Mutating a minibinder against a beta-ketoacyl synthase domain protein

We start with a 72-residue minibinder lying against a beta-ketoacyl synthase N-terminal domain-containing protein from Actinomycetes. Every structure and binding effect we will see comes from computation, not experiment.

Target sequence: MTGTRSTAEATLGARVVDARWPESDVDTLPSIPGFILSDFTPLVAAVAERCLRVHHGEPPADPARAARTGLVLASARGDTTTLRIVTEAVAAGRRVPPLLFFQSNPNAVLGHVAARWGLGGPVVCVSPTGDPMADALACAELLIDAGDADEAVVVVAELGEDGDQTGGAEALLVTAEGRA

Starting design: GKTLVLYELGSLRATAKIGEDSLTLTFTDKDDPDDPVETKYPIKSERRIFTFLFPNIDPKKGPWSTVVIIVN

Here is the predicted structure of the unmutated complex.
Amino acid sequence: MTGTRSTAEATLGARVVDARWPESDVDTLPSIPGFILSDFTPLVAAVAERCLRVHHGEPPADPARAARTGLVLASARGDTTTLRIVTEAVAAGRRVPPLLFFQSNPNAVLGHVAARWGLGGPVVCVSPTGDPMADALACAELLIDAGDADEAVVVVAELGEDGDQTGGAEALLVTAEGRA
Amino acid sequence: GKTLVLYELGSLRATAKIGEDSLTLTFTDKDDPDDPVETKYPIKSERRIFTFLFPNIDPKKGPWSTVVIIVN
């Protein structure tokens, strides 16, 4: 007796690569120059780049393909560590450094990934209204169907709420291939 | 090229400049203009779509202010 399955992922053509963090109890996050004090940027970059390495090898990706590769990030709360720091500084009347203002924008890491890999397609960050991965995949499907991208890396990421948890992330690389 | 103001928080400002090969996102403090932070997004696709989420500090506004840039 098999159970009934329904998944939003079935509406996309080909799911080529998936990655997640953590992959094990000893998985660690990369250090990314220019991003400090928070695990959000490393989470997004780690899973996005795992997908990109499997599919494209080492950065930068092949220019012909990378020109048509998009990035989609869905996160309900974004970089809550950086946001807490910024919010506390504003409440105290202290200056907020531009670096931390930059970092509080979840899109910041997408610029790092895009530049490092030469990705020239759409860059989209959304606040999910339902299941975050389903929302991110729906966005990628629209971009591909409209001809704005040939493939996309979609990322969902959230920091932990308890302060002692890094959180987690998942990424998928999806293509138009299965929709010929 | 044209410079767009995307978001402001007190003296802090986020702007975008759209060039031929990239969108440059710049974060500045009007009270300390010598310390900007920049990042660049390559532009290679025909229709260039960028969406940015800026966190709202005022909890009454919800978590995000969304900015969409479409370059034809």

The binder's fifth strand runs alongside the target's strand at Val123 to Cys125, joined to it by backbone hydrogen bonds. Its first four strands cover a helical patch formed by target Pro98, Phe101 and Phe102, and its Trp64 rests against the target's loop at Ala76 to Gly78. Salt bridges link binder Asp29 and Asp32 to target Arg95, and binder Arg47 to target Asp148. This design is our first lead, and every mutation is made in the binder.

1. We change leucine 12 to phenylalanine and arginine 47 to glutamate, and the variant is predicted to bind worse than the starting design. Phe12 meets the same target residues as the leucine: Val96, Pro98 and Phe101. Glu47, however, replaces a salt bridge to target Asp148 with a like charge beside it. Repulsion is the likely cost, though neither mutation is tested alone.

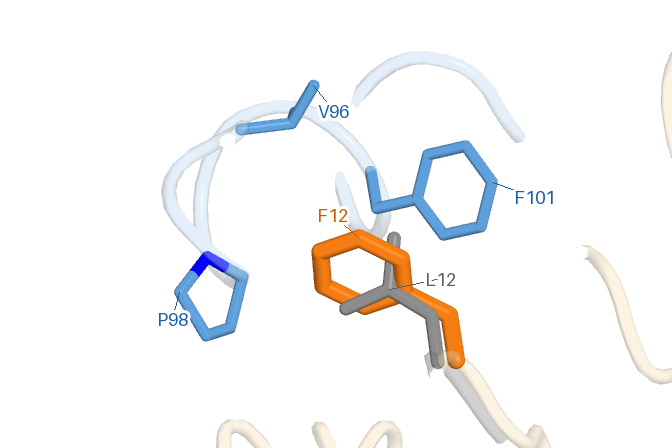
Leucine 12 to phenylalanine near target Val96, Pro98 and Phe101, with the old side chain gray, the new one orange and the target's residues blue. In every panel, a dashed line is a polar contact in that particular model; the text goes by what most predictions agree on, which may be fewer bonds.

2. Arginine 13 to glutamate, with threonine 39 to glutamine, is predicted to be advantageous. Position 13 only grazes target Phe101 before and after. Gln39 keeps the threonine's contact with target Phe102 and extends to Gly111, so a longer polar side chain may fill this space better. The variant becomes the current lead, carrying both mutations.

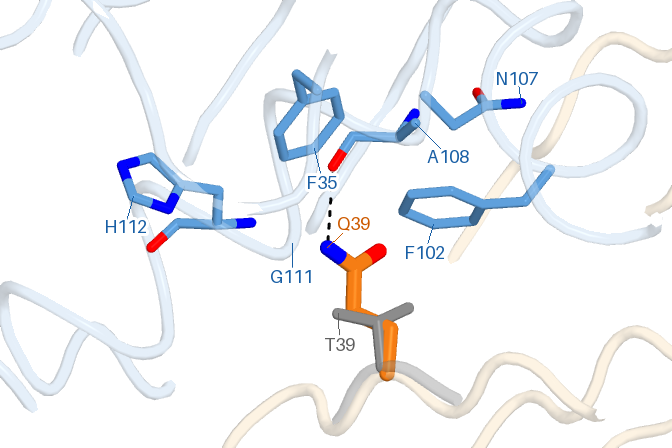
Threonine 39 to glutamine, with target Phe102, Asn107, Ala108 and Gly111.

3. Phenylalanine 50 to leucine and leucine 53 to aspartate together rank worse than the current lead. Leu50 still touches target Val123. Asp53 gives up the leucine's packing against target Pro106, Cys125, Val126 and Ser127, and its backbone hydrogen bond shifts from Asn107 to Asn105. A carboxylate is probably a poor match for this largely nonpolar site.

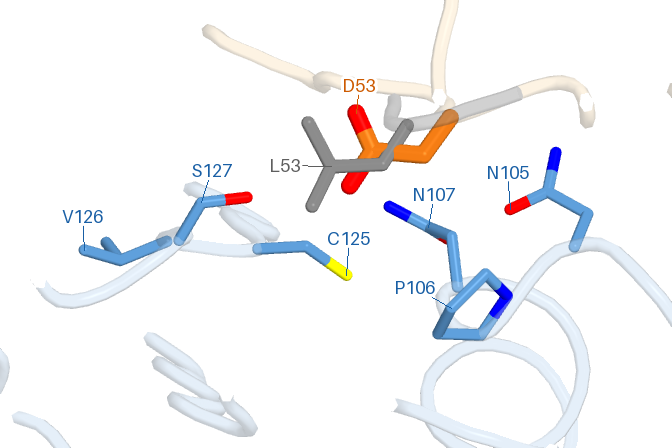
Leucine 53 to aspartate, with target Asn105 to Asn107 and Cys125 to Ser127.

4. This variant combines leucine 9 to tyrosine, aspartate 29 to glutamate, serine 45 to valine and phenylalanine 52 to glutamine. It is far less likely to bind, by the model. In the lead, Leu9 lies against target Phe101, Asp29 pairs with Arg95, Phe52 covers Asn107, and Ser45 hardly engages. The variant cannot be placed reliably on the target, so we have no new contacts from which to assign a cause.

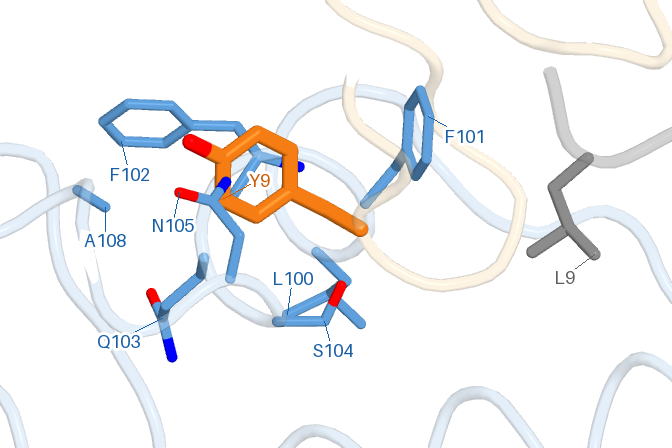
Leucine 9 to tyrosine, overlaid on the earlier design's pose, with target Leu100 to Asn105.

5. Next come leucine 9 to methionine, aspartate 21 to lysine, aspartate 31 to lysine and proline 42 to leucine, a set expected to enhance affinity. The flexible Met9 shifts from target Phe101 to Thr87 and Val90. Lys31 gains a hydrogen bond to the backbone of target Gly93, while position 21 stays clear of the interface. Leu42 loses the proline's contacts around target Ala114, and binder Asp29 loses its salt bridge. Meanwhile, binder Thr51 and Arg48 gain hydrogen bonds to the backbone of target Cys125 and Leu119, respectively. We cannot divide the credit, and all four mutations enter the current lead.

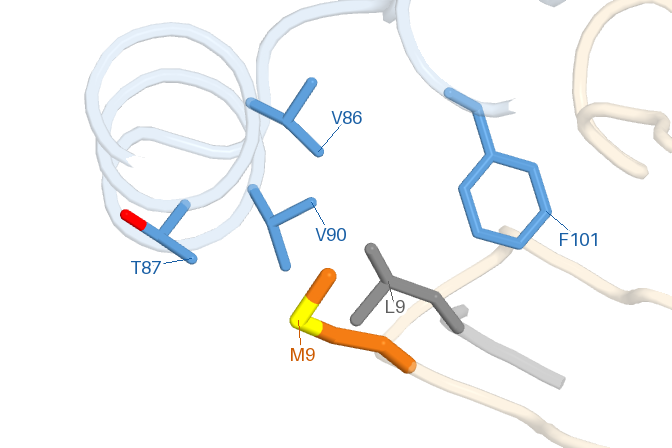
Leucine 9 to methionine, with target Val86, Thr87, Val90 and Phe101.

6. Phenylalanine 27 to isoleucine, tyrosine 41 to aspartate, lysine 44 to serine and leucine 53 to isoleucine are predicted to be very damaging together. Ile27 retains the contacts with target Phe101 and Phe102, and position 44 remains marginal. Asp41 loses most of the tyrosine's hold on target Gly111 and Val123. Ile53 picks up target Pro106 but drops Val126, Ser127 and the backbone hydrogen bond to Asn107. Binder Arg47 also loses its salt bridge, so several losses may add up.

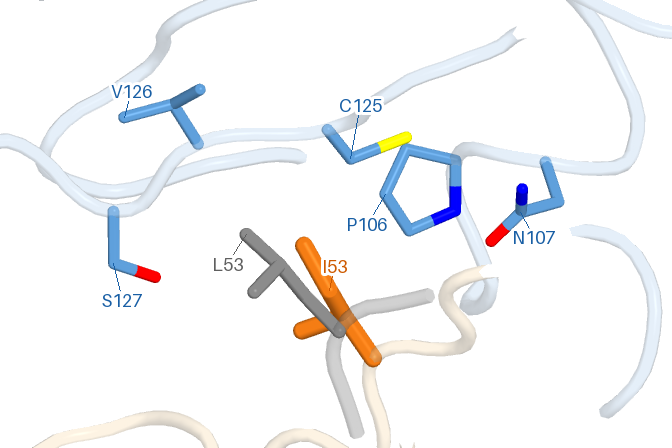
Leucine 53 to isoleucine, with target Pro106, Asn107 and Cys125 to Ser127.

7. With glutamate 13 to tyrosine and tryptophan 64 to isoleucine, the design ranks far worse. Position 13 still just brushes target Phe101. Trp64 spreads across target Arg77, Gly78, Pro106 and Ser127 and hydrogen bonds to the backbone of Ala76, whereas Ile64 only skims Ser127. Losing the indole, with its broad face and hydrogen bond donor, is the likelier explanation.

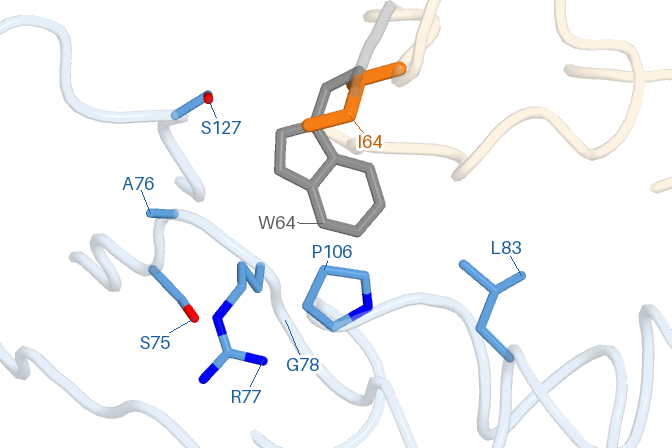
Tryptophan 64 to isoleucine, with target Ser75 to Gly78, Pro106 and Ser127.

8. Changing phenylalanine 27 to glutamine and phenylalanine 52 to isoleucine is expected to reduce affinity sharply. Gln27 stays against target Phe101 and Phe102 and even adds a hydrogen bond to Asn105. Ile52 stays against target Asn107, although binder Trp64 slips off Arg77. These contacts do little to explain so large a drop; perhaps the two rings provide a fit that smaller side chains cannot.

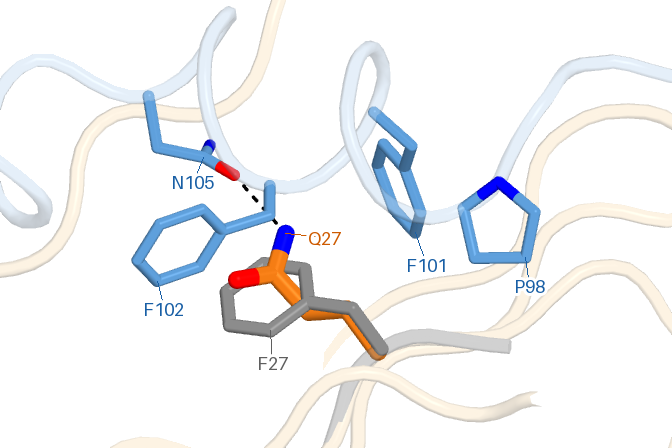
Phenylalanine 27 to glutamine, with target Pro98, Phe101, Phe102 and Asn105.

9. Lysine 31 to leucine and lysine 61 to leucine are predicted to be tolerated, ranking about level with the current lead. Leu31 loses the hydrogen bond to target Gly93, and position 61 has no lasting contact in either form. Binder Asp29 regains its salt bridge to target Arg95, which may compensate. Neither lysine appears essential, but with nothing gained overall, the lead stays as it is.

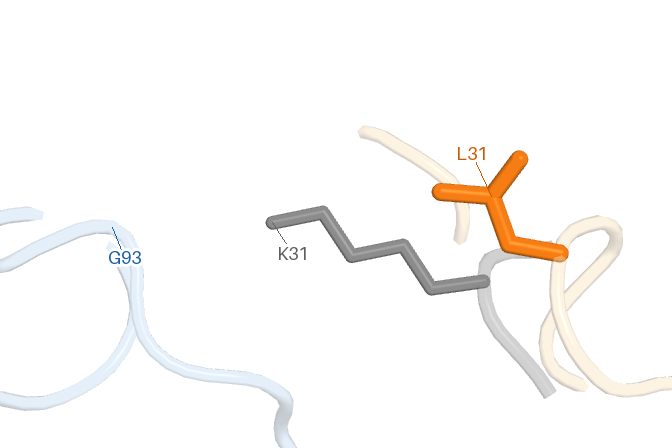
Lysine 31 to leucine, with target Gly93.

10. When we mutate glutamate 13 to isoleucine and phenylalanine 50 to glutamate, the variant is predicted to bind much worse. Position 13 remains peripheral. Glu50 still contacts target Val123 and adds a hydrogen bond to its backbone, but binder Arg48 loses its hold on target Leu119 and Gly120. Putting a charge where a ring covers a valine plausibly costs more than the new bond returns.

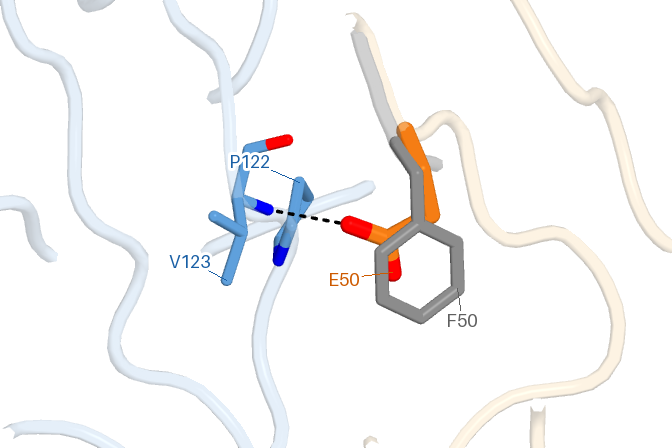
Phenylalanine 50 to glutamate, with target Pro122 and Val123.

11. Here we take valine 37 to isoleucine, threonine 51 to leucine, phenylalanine 52 to valine and leucine 53 to isoleucine, and the variant ranks far below the current lead. Ile37 keeps the valine's contacts with target Pro98, Leu99 and Phe102. Along the fifth strand, Leu51 loses the backbone pairing with target Cys125, Val52 scarcely reaches Asn107, and Ile53 loses its backbone hydrogen bond to Asn107. Even hydrophobic replacements seem able to loosen this strand, suggesting that shape matters.

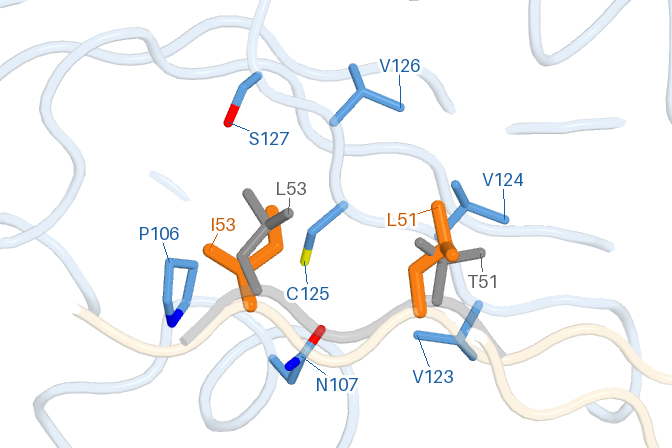
Leucine 53 to isoleucine and threonine 51 to leucine, with target Pro106, Asn107 and Val123 to Ser127.

12. Glutamine 39 to valine, paired with lysine 44 to asparagine, makes the design much less likely to bind, by the model. Gln39 reaches target Phe102 and Gly111 and hydrogen bonds to the backbone of Ala108; Val39 keeps only Phe102. Position 44 makes glancing contact either way, and binder Trp64 loses target Ala76 and Arg77. Valine is short and branched like the original threonine, which supports the inference that position 39 benefits from length and a polar tip.

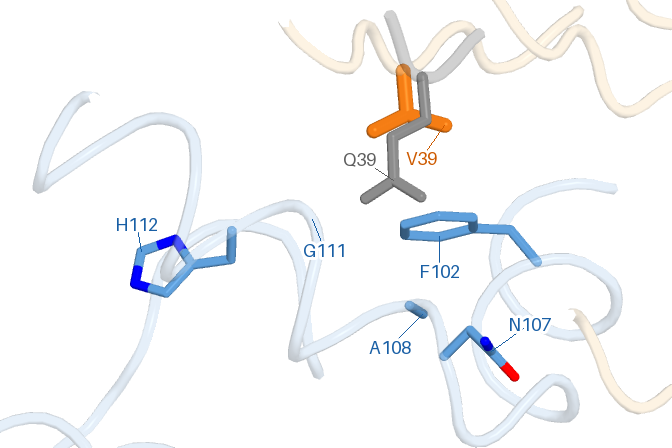
Glutamine 39 to valine, with target Phe102, Asn107, Ala108 and Gly111.

13. Alanine 14 to methionine, phenylalanine 27 to serine, aspartate 29 to phenylalanine and leucine 53 to serine are together predicted to be severely damaging. In the lead, Ala14 touches target Phe101, Phe27 covers Phe101 and Phe102, Asp29 bonds to the backbone of Val96, and Leu53 lies along Cys125 to Ser127. No dependable arrangement emerges for the variant. The two serines may strip away needed hydrophobic surface, but we cannot confirm that.

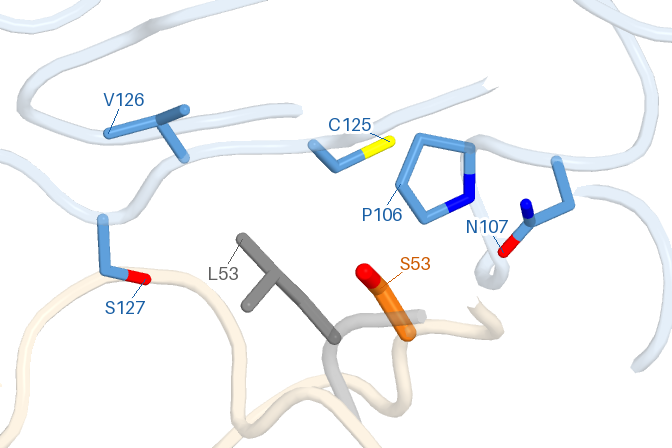
Leucine 53 to serine, with target Pro106, Asn107 and Cys125 to Ser127.

14. Valine 37 to phenylalanine and leucine 53 to phenylalanine are expected to reduce affinity greatly. Both rings keep their predecessors' contacts, and Phe53 adds target Pro106. Elsewhere, binder Gln39 and Arg48 lose their hydrogen bonds to target Ala108 and Leu119, and binder Ile49 leaves target Asp148. The extra bulk may keep neighboring parts of the binder from seating properly.

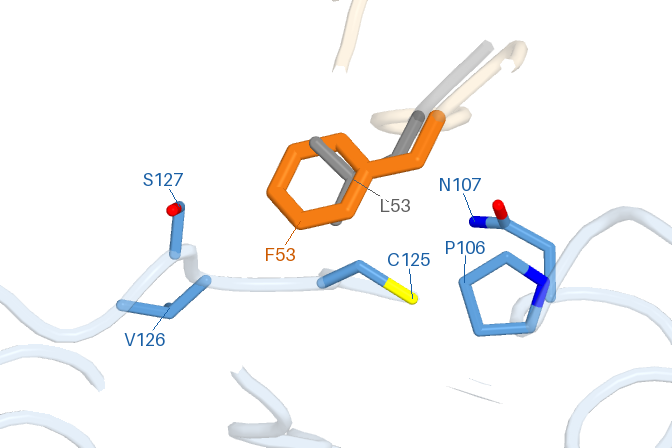
Leucine 53 to phenylalanine, with target Pro106, Asn107 and Cys125 to Ser127.

15. Glutamate 13 to leucine, with alanine 14 to valine, is predicted to bind better. Leu13 makes no consistent contact, while Val14 presents a larger nonpolar side chain to target Phe101. Nearby, binder Leu12 and Phe27 gain target Pro98, and binder Met9 takes over target Val96 from Leu12. The patch may be filled more snugly, although Leu13 could contribute indirectly. Both mutations pass into the current lead.

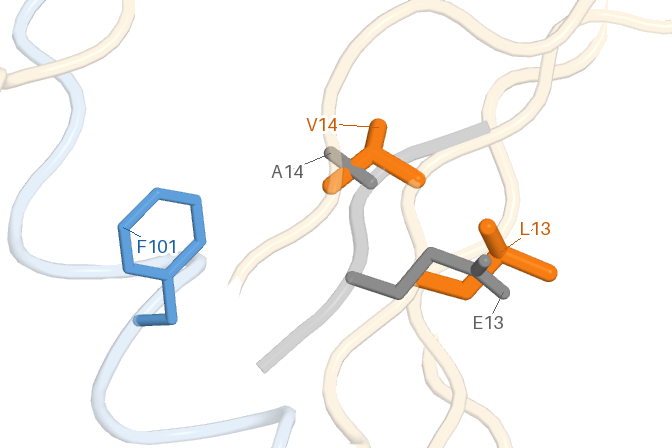
Alanine 14 to valine and glutamate 13 to leucine, with target Phe101.

16. The variant with proline 55 to arginine and isoleucine 57 to valine ranks far worse. In the lead, Pro55 nestles against target Leu83 and Phe101, and Ile57 against Val86 and Val90. The model finds no convincing placement for the variant. A long, charged arginine would plausibly fit badly among these nonpolar residues, and the shorter valine may add to the loss.

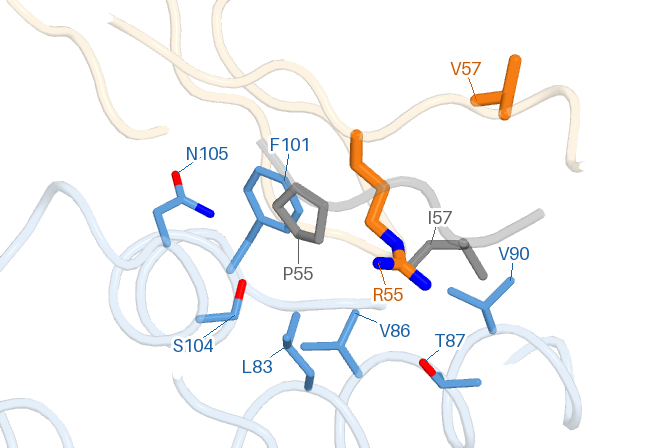
Proline 55 to arginine and isoleucine 57 to valine, overlaid on the earlier design's pose, with target Leu83, Val86, Val90 and Phe101.

17. Arginine 47 to tyrosine and phenylalanine 50 to methionine are predicted to be strongly damaging. The salt bridge to target Asp148 gives way to a faint touch from Tyr47, and Met50 only grazes target Val123. Binder Leu12 and Phe27 also lose target Pro98. Either mutation could be responsible, since every variant that replaces Arg47 or Phe50 ranks worse.

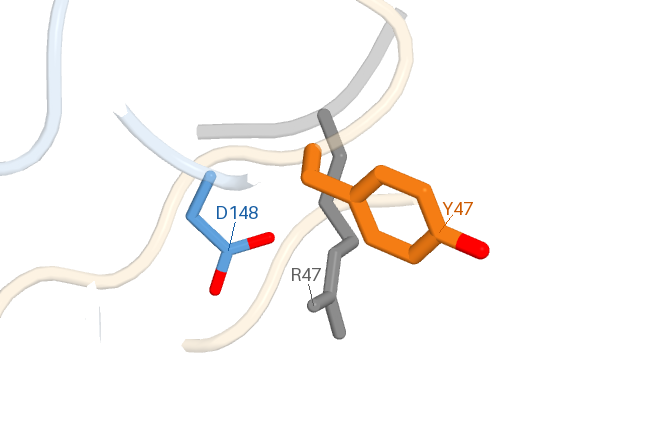
Arginine 47 to tyrosine, with target Asp148.

The best design overall is variant 15. It carries Met9, Leu13, Val14, Lys21, Lys31, Gln39 and Leu42, ranks far better than the starting design, and has a confidently predicted interface.

Final design: GKTLVLYEMGSLLVTAKIGEKSLTLTFTDKKDPDDPVEQKYLIKSERRIFTFLFPNIDPKKGPWSTVVIIVN

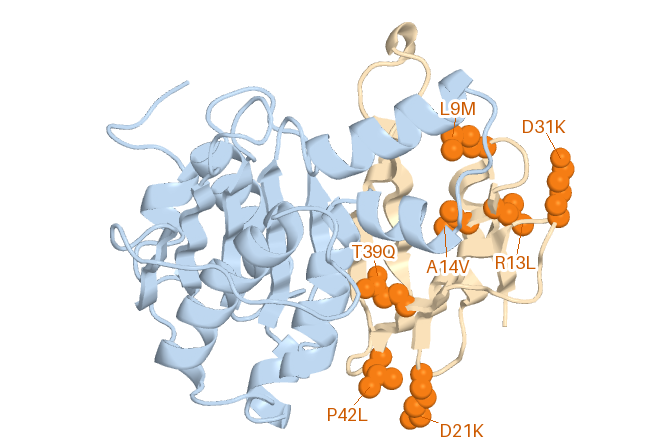
The final complex, with the target pale blue, the binder pale orange and the side chains that differ from the start as orange spheres.

So what does this target want? Because the mutations always come in groups, our preferences for single positions are inferences. The predictions favor a binder strand paired with target Val123 to Cys125, carrying Phe50, Thr51, Phe52 and Leu53. Leucine seems the right size at position 53, where polar, beta-branched and aromatic replacements all appear in poorer variants.

They also favor close nonpolar cover of target Pro98, Phe101 and Phe102, supplied by binder Leu12, Val14, Phe27 and Val37, with Met9, Pro55 and Ile57 extending it toward target Leu83, Val86 and Val90. Around that core, they favor a long polar side chain at binder position 39, tyrosine at 41, a positive charge at 47 facing target Asp148, and tryptophan at 64 against the target's loop. Binder positions 31 and 61 look more forgiving.

The changes to avoid, by these predictions, are charges on the nonpolar contacts, an acid beside target Asp148, smaller replacements for the interface aromatics, and added bulk where the binder already fits closely.